# A nanobody against an antirestriction protein

The target is an antirestriction protein from Pseudomonadota: MSTPRLYVGTYAKYNSGSIKGAWLDLDDYSDKDAFLEACKELHKDEADPELMFQDFEGFPRSYYSESSVSEELFAWIALDEDDRQLLEVYRENVDSDADIDRARDAFMGKADTKAEFAAQYLDDTCAFDGVPDWVKNYFDYEAYARDMEHDGITFARHDGDLWVFSND

The starting nanobody, numbered sequentially along its chain, is: QVQLQESGGGLVQAGGSLRLSCKASGIILGSYLTTWYRQAPGKERELVALISNSGETDTVDSVKGRFTISRDNVQNTVYLEMNNLKPEDTAVYYCNALGSRPPGGYWGQGTQVTVSS

Predicted structure:
């Protein structure tokens, strides 16, 4: 498990042939502003340092560039492992720009198959209240799951699990 | 607008026959689990017969051999053929179509069957 960190130098030092800088652990900072203050303190020998992020570990590459970090990086660092996985699966299969709140709101659960999810969903919504149990043997859960998919449910296979999301 | 419309009920002498129809609009019954229920005065609603979307059928023991359920996909209608009727078959008969929506399925208004001795 890699600690999220960035190697922080400056363009001035780099252009003069120096790699002088340090790795900063992103877990140490509550937000972007706190991190940037630490970066300026690291390079306080320069009056107005132009920061250069020269390497990274432990987080998705899309959250930074050579000259910038996104605000969203620090929100991502605050997530636990389960929420990071949920966000990853949701972005890959439903909305590549979604935040964790959108992914949580859309998430309906996991199942082994579409039909198994349909059966769990129908039980959870009391669809069979007053129906004798043996009648369920005649219900086509596979057809029901197919209708769910056509009606705005996304079934996404990820690492052997079937993840289920409601599309807005 | 989804509607299930039962018909074919009425008054019949014991030993007689009736054919109930459940005609649907707004849905295709071939995609649904269709069930006939009945409810006599002062009693709980009870299942009578069913036909699955694939065409499998079943009936409860009390009517087995006397009632037959079938579906006509062209007419979008499910039938309950009731033979050798008995006074205890007297009830309001309801059609239910259970599918993806809504929870509990669609219900008709019911048709009265009265079997006199």
């Amino acid at each position: 498990m890699s600690t999220p960190r960035l190697y922080v130098g400056t363009y001035a030092k780099y252009n003069s042939g120096s790699i002088k800088g340090a790795w900063l652990d992103l877990d140490d900072y509550s937000d972007k502003d706190a991190f940037l203050e630490a970066c300026k303190e690291l390079h306080k020998d320069e009056a107005d340092p132009e920061l250069m992020f020269q390497d990274f570990e432990g987080f998705p590459r899309s959250y930074y560039s050579e000259s910038s970090v996104s605000e969203e990086l620090f929100a991502w660092i605050a997530l636990d492992e389960d929420d990071r996985q949920l966000l990853e699966v949701y972005r890959e299969n439903v909305d590549s720009d979604a935040d964790i709140d959108r992914a949580r709101d859309a998430f309906m659960g996991k199942a082994d198959t579409k039909a198994e999810f349909a059966a769990q969903y129908l039980d959870d919504t009391c669809a069979f209240d007053g129906v004798p149990d043996w009648v369920k043997n005649y219900f086509d859960y596979e057809a029901y799951a197919r209708d769910m998919e056509h009606d705005g449910i996304t079934f996404a296979r990820h690492d052997g699990d079937l993840w289920v999301f409601s599309n807005d | 607008q989804v509607q299930l419309q039962e018909s074919g009920g009425g008054l019949v002498q014991a030993g007689g026959s009736l054919r109930l129809s459940c005609k649907a609009s707004g849905i295709i019954l071939g995609s649904y689990l269709t069930t006939w229920y009945r409810q006599a005065p002062g009693k709980e609603r009870e299942l009578v017969a069913l036909i699955s979307n694939s065409g499998e059928t079943d009936t409860v023991d009390s009517v087995k051999g006397r009632f037959t359920i079938s579906r006509d996909n062209v007419q979008n209608t499910v039938y309950l053929e009731m033979n050798n009727l008995k006074p205890e078959d007297t009830a309001v008969y309801y059609c239910n179509a259970l599918g993806s929506r809504p929870p509990g399925g669609y219900w008709g208004q019911g048709t009265q069957v009265t079997v006199s001795s």

Every structure and outcome here is computed, and none rests on a binding measurement.

## CDR2 and the acidic contacts

The first design makes four changes to the nanobody: aspartate in place of Asn53, glycine in place of Asp58, lysine in place of Arg101 and valine in place of Gly104. It ranks lower than the starting sequence, which remains the incumbent, or best design so far. In that incumbent, Asn53 hydrogen-bonds to target Asp140, Asp58 to target Tyr138, and Arg101 forms a salt bridge with target Asp151. The variant has no reliable docking, so charge repulsion at 53 and a lost bond at 58 are only possible causes.

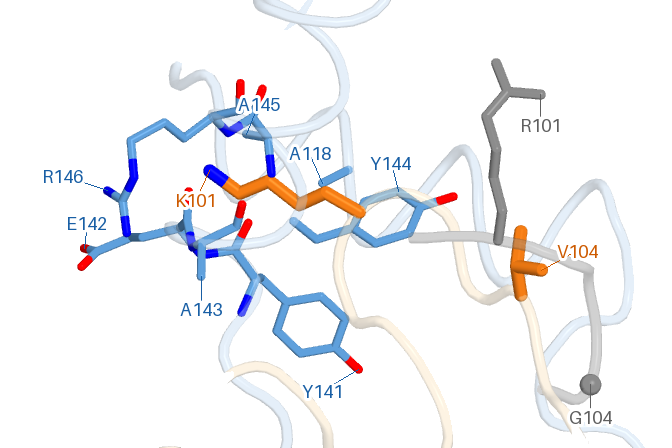
Lysine at 101 and valine at 104 with target Ala143, Tyr144 and Ala145; old side chains are gray, new ones orange and target residues blue. Dashes in these pictures mark polar contacts in a single prediction; the text goes by what most predictions agree on, which may be fewer bonds.

Arginine in place of Leu50, in CDR2, gives a poorer predicted binder and is set aside. The leucine lies against target Trp134, Val135 and Tyr138. The model cannot place this variant with assurance, plausibly because a charged group is costly to bury among those hydrophobic side chains.

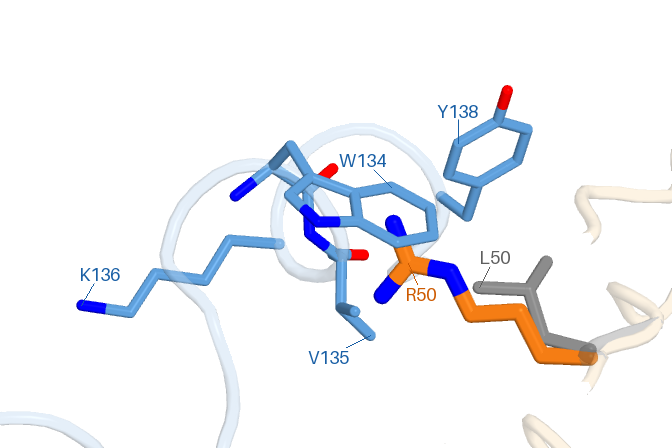
Arginine in place of Leu50, with target Trp134, Val135 and Tyr138.

Farther along CDR2, arginine in place of Ser54 is expected to help. The serine has no lasting contact with the target, whereas the arginine reaches target Asp140 and forms a salt bridge. The gain probably comes from adding a complementary charge where there is no contact to lose. This design becomes the incumbent.

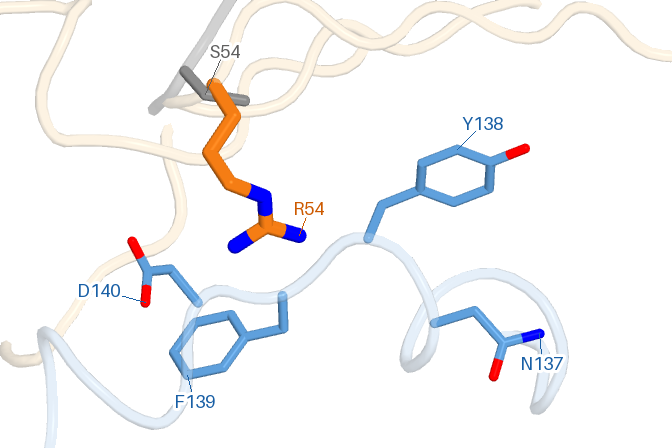
Arginine in place of Ser54, with target Tyr138, Phe139 and Asp140.

With aspartate in place of Ser100, in CDR3, the nanobody is far less likely to bind, by the model. The incumbent's serine touches target Tyr144 and hydrogen-bonds to target Asp147. No dependable complex emerges, but a carboxylate here would be expected to repel that former partner. Serine stays.

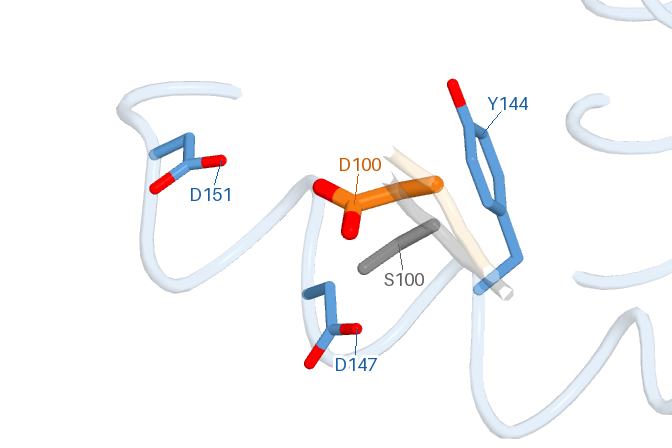
Aspartate in place of Ser100, with target Tyr144, Asp147 and Asp151.

## The aromatic surface

Isoleucine in place of Leu33, in CDR1, leaves the ranking about the same, and the incumbent stands. Both side chains rest on target Tyr138 and Phe139. Isoleucine also reaches target Val135, while the nanobody's Leu98 trades target Phe139 for Val131. The two isomers seem to cover this nonpolar surface about equally well.

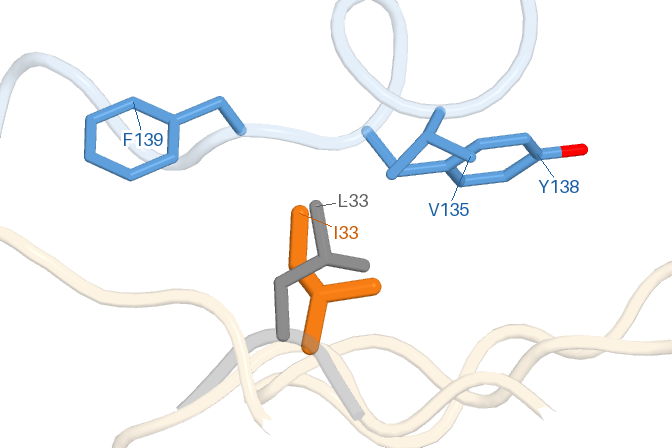
Isoleucine in place of Leu33, with target Val135, Tyr138 and Phe139.

The next design has phenylalanine in place of Leu33 and leucine in place of Gly99. It ranks far lower. Leu33 contacts target Phe139, which Gly99 only grazes, so enlarging both may crowd the same ring. The variant's placement is too uncertain to confirm this or to single out either change.

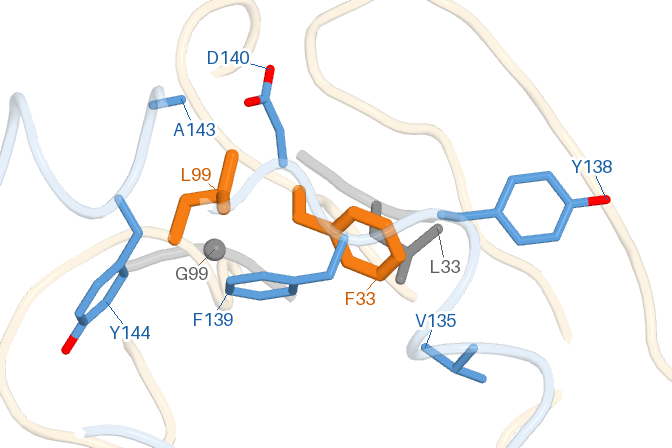
Phenylalanine at 33 and leucine at 99, with target Tyr138, Phe139 and Tyr144.

Arginine in place of Leu98, together with aspartate in place of Gly99, is expected to hurt. The leucine's packing against target Phe128 and Phe139 gives way to arginine hydrogen bonds with the target backbone at Ala127 and Asp129, plus a contact with Val131. The new aspartate lies against target Tyr144.

Elsewhere, the nanobody's Leu33 gains target Phe128 and Val135, and its Ser52 bonds to the backbone of target Tyr138. However, Asn53 loses its hydrogen bond to target Asp140, and Ser100 leaves target Tyr144. The new contacts apparently do not repay the losses and the cost of bringing two charges onto a largely nonpolar surface. The incumbent is unchanged.

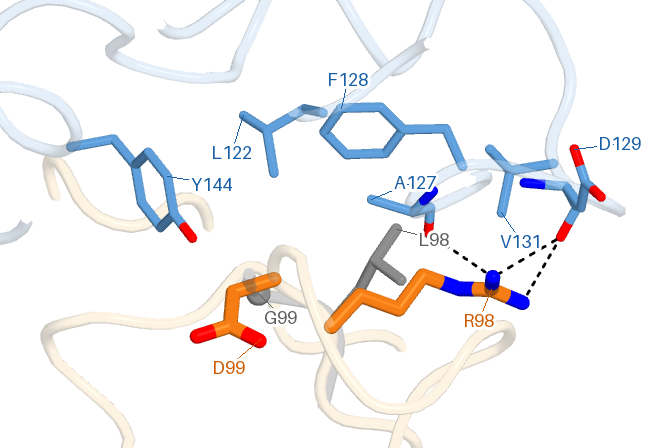
Arginine at 98 and aspartate at 99, with target Ala127, Phe128, Asp129 and Tyr144.

Another design combines phenylalanine in place of both Leu50 and Asn53, tyrosine in place of Leu98 and asparagine in place of Ser100. The result is a much poorer predicted binder, with no well-defined binding mode. Rings may be too bulky for the two leucine sites, and phenylalanine cannot make Asn53's side-chain hydrogen bond to target Asp140. The effects cannot be separated.

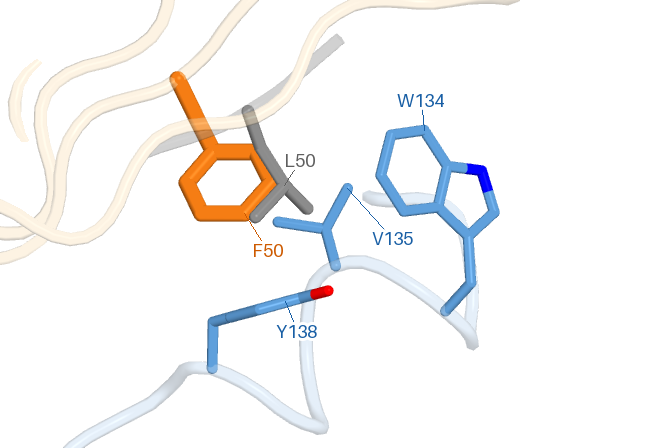
Phenylalanine in place of Leu50, with target Trp134, Val135 and Tyr138.

Lysine in place of Leu50 ranks far below the incumbent. As with arginine here, the model finds no convincing fit. Both results suggest that target Trp134, Val135 and Tyr138 favor a nonpolar partner over a long, positively charged one.

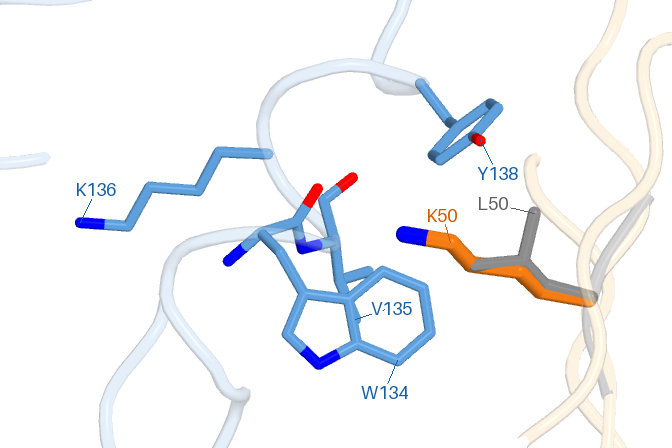
Lysine in place of Leu50, with target Trp134, Val135 and Tyr138.

## CDR3 and the surface around target Tyr144

Isoleucine in place of Arg101 and phenylalanine in place of Gly104 make the nanobody more likely to bind, by the model. Position 101 gives up its salt bridge with target Asp151 and instead nestles against Tyr144, Asp147 and Met148. Where glycine only brushes target Ala127, the phenylalanine meets Leu122, Ala127, Phe128, Phe139 and Tyr144.

Meanwhile, the nanobody's Leu98 loses both target phenylalanines, and Ser100 draws back from target Tyr144. Broader hydrophobic burial probably outweighs these losses, although neither change is tested alone. Both are carried forward with Arg54 in the new incumbent.

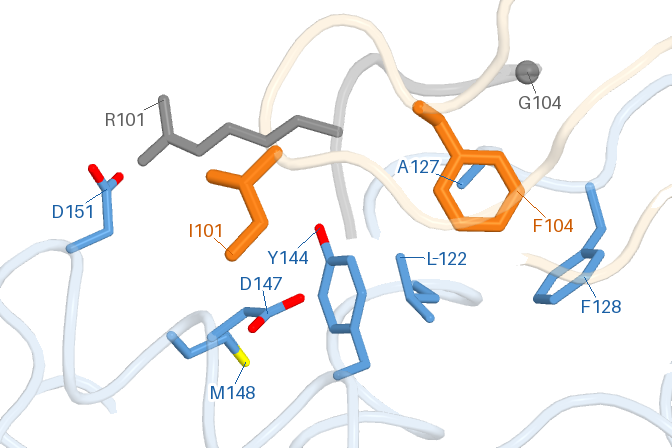
Isoleucine at 101 and phenylalanine at 104, with target Leu122, Phe128, Tyr144 and Met148.

## Around target Tyr138 and Phe139

Aspartate in place of Leu33, paired with serine in place of Thr57, is expected to hurt greatly. No trustworthy complex is available to inspect. Thr57 only skims target Tyr138, so the likelier cause is a charge replacing Leu33 against the rings of target Tyr138 and Phe139, though the pairing leaves this unproven.

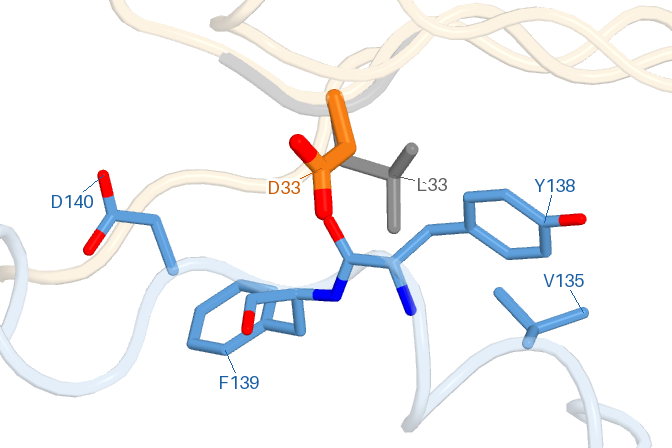
Aspartate in place of Leu33, with target Tyr138, Phe139 and Asp140.

The following design has proline in place of Leu33, tryptophan in place of Leu50, alanine in place of Ser100 and leucine in place of Phe104. It ranks much lower, and its orientation on the target is unresolved. Ser100 has little contact left to lose, but the other changes reshape three hydrophobic contacts at once. Any of them could be responsible.

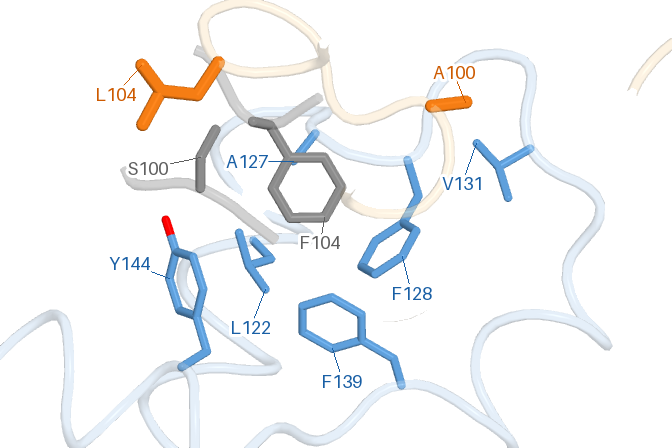
Leucine at 104 and alanine at 100, with target Leu122, Phe128, Phe139 and Tyr144.

Valine in place of Leu33 yields a far poorer predicted binder, which the model cannot dock securely. Valine is one carbon smaller than leucine or isoleucine and may fall short of target Tyr138 and Phe139. Size thus seems to matter as well as hydrophobicity, although isoleucine was tested on an earlier incumbent.

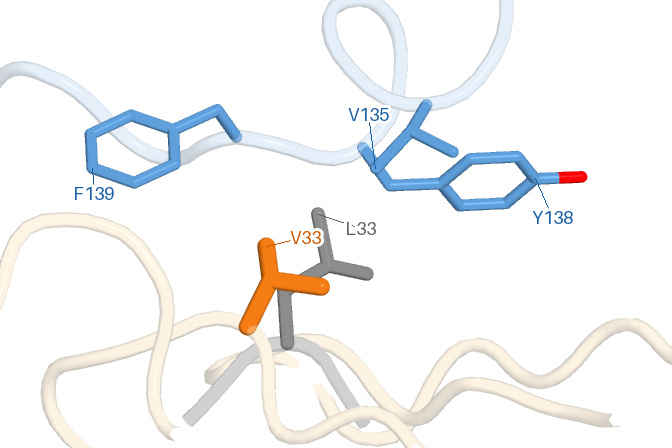
Valine in place of Leu33, with target Val135, Tyr138 and Phe139.

A design confined to CDR2 has methionine in place of Leu50, threonine in place of Asn53, arginine in place of Glu56 and glycine in place of Asp58. By the model, it is much less likely to bind. In the incumbent, Leu50, Glu56 and Asp58 all touch target Tyr138, and Asn53 bonds to target Asp140. Disturbing these together may undo the loop's fit, but with no settled geometry the cause stays open.

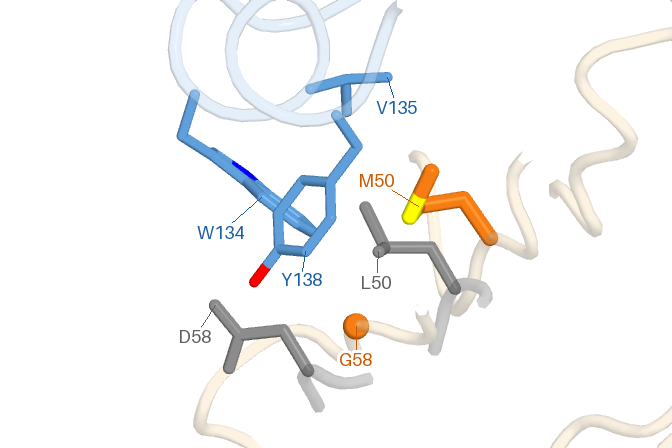
Methionine at 50 and glycine at 58, with target Trp134, Val135 and Tyr138.

## The loop margins

Leucine in place of both Ile28 and Ser31, in CDR1, comes with lysine in place of Pro102 and glutamate in place of Pro103, in CDR3. This design ranks higher and becomes the incumbent. None of the four positions contacts the target consistently, before or after, so the contacts do not explain the gain.

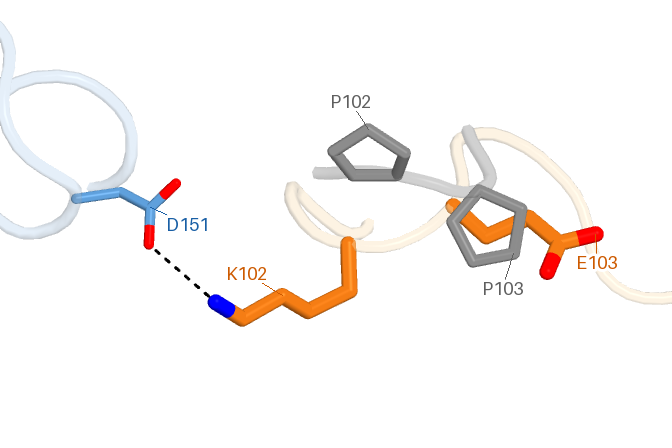
Lysine at 102 and glutamate at 103, with target Asp151.

## What the target asks of a binder

The best design overall carries Leu28, Leu31, Arg54, Ile101, Lys102, Glu103 and Phe104. It ranks far above the start, and its predicted interface is of moderate confidence.

Its sequence is: QVQLQESGGGLVQAGGSLRLSCKASGILLGLYLTTWYRQAPGKERELVALISNRGETDTVDSVKGRFTISRDNVQNTVYLEMNNLKPEDTAVYYCNALGSIKEFGYWGQGTQVTVSS

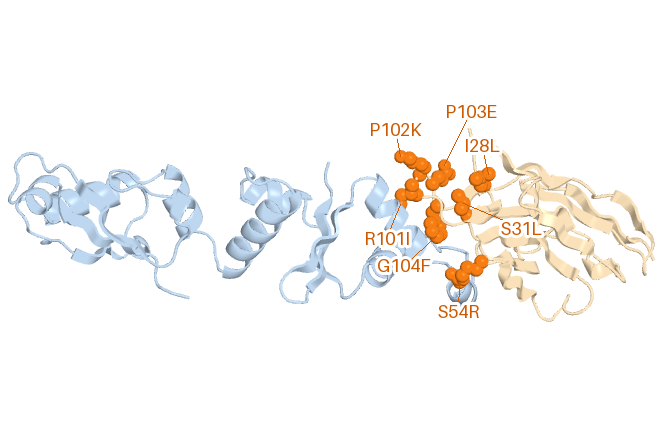
The whole complex, with the target pale blue, the nanobody pale orange and side chains that differ from the start as orange spheres.

The predictions favor hydrophobic side chains of suitable size against the target's aromatic residues. Nanobody position 33 suits leucine, or perhaps isoleucine, against target Tyr138 and Phe139. Leu50 covers target Trp134, Val135 and Tyr138, with framework Leu47 also on Trp134. In CDR3, Ile101 and Phe104 are favored as a pair, spanning target Leu122, Phe128, Phe139, Tyr144 and Met148, while Leu98 meets target Val131.

Polar contacts complete the modelled interface. Target Asp140 takes a salt bridge from Arg54 and a hydrogen bond from Asn53, and target Tyr138 takes a hydrogen bond from Asp58.

The predictions disfavor positive charge at nanobody position 50, valine at 33 and aspartate at 100, beside target Asp147. Charges at 33, 98 and 99, and rings at 33 and 50, also warrant caution, though these appear only alongside other changes.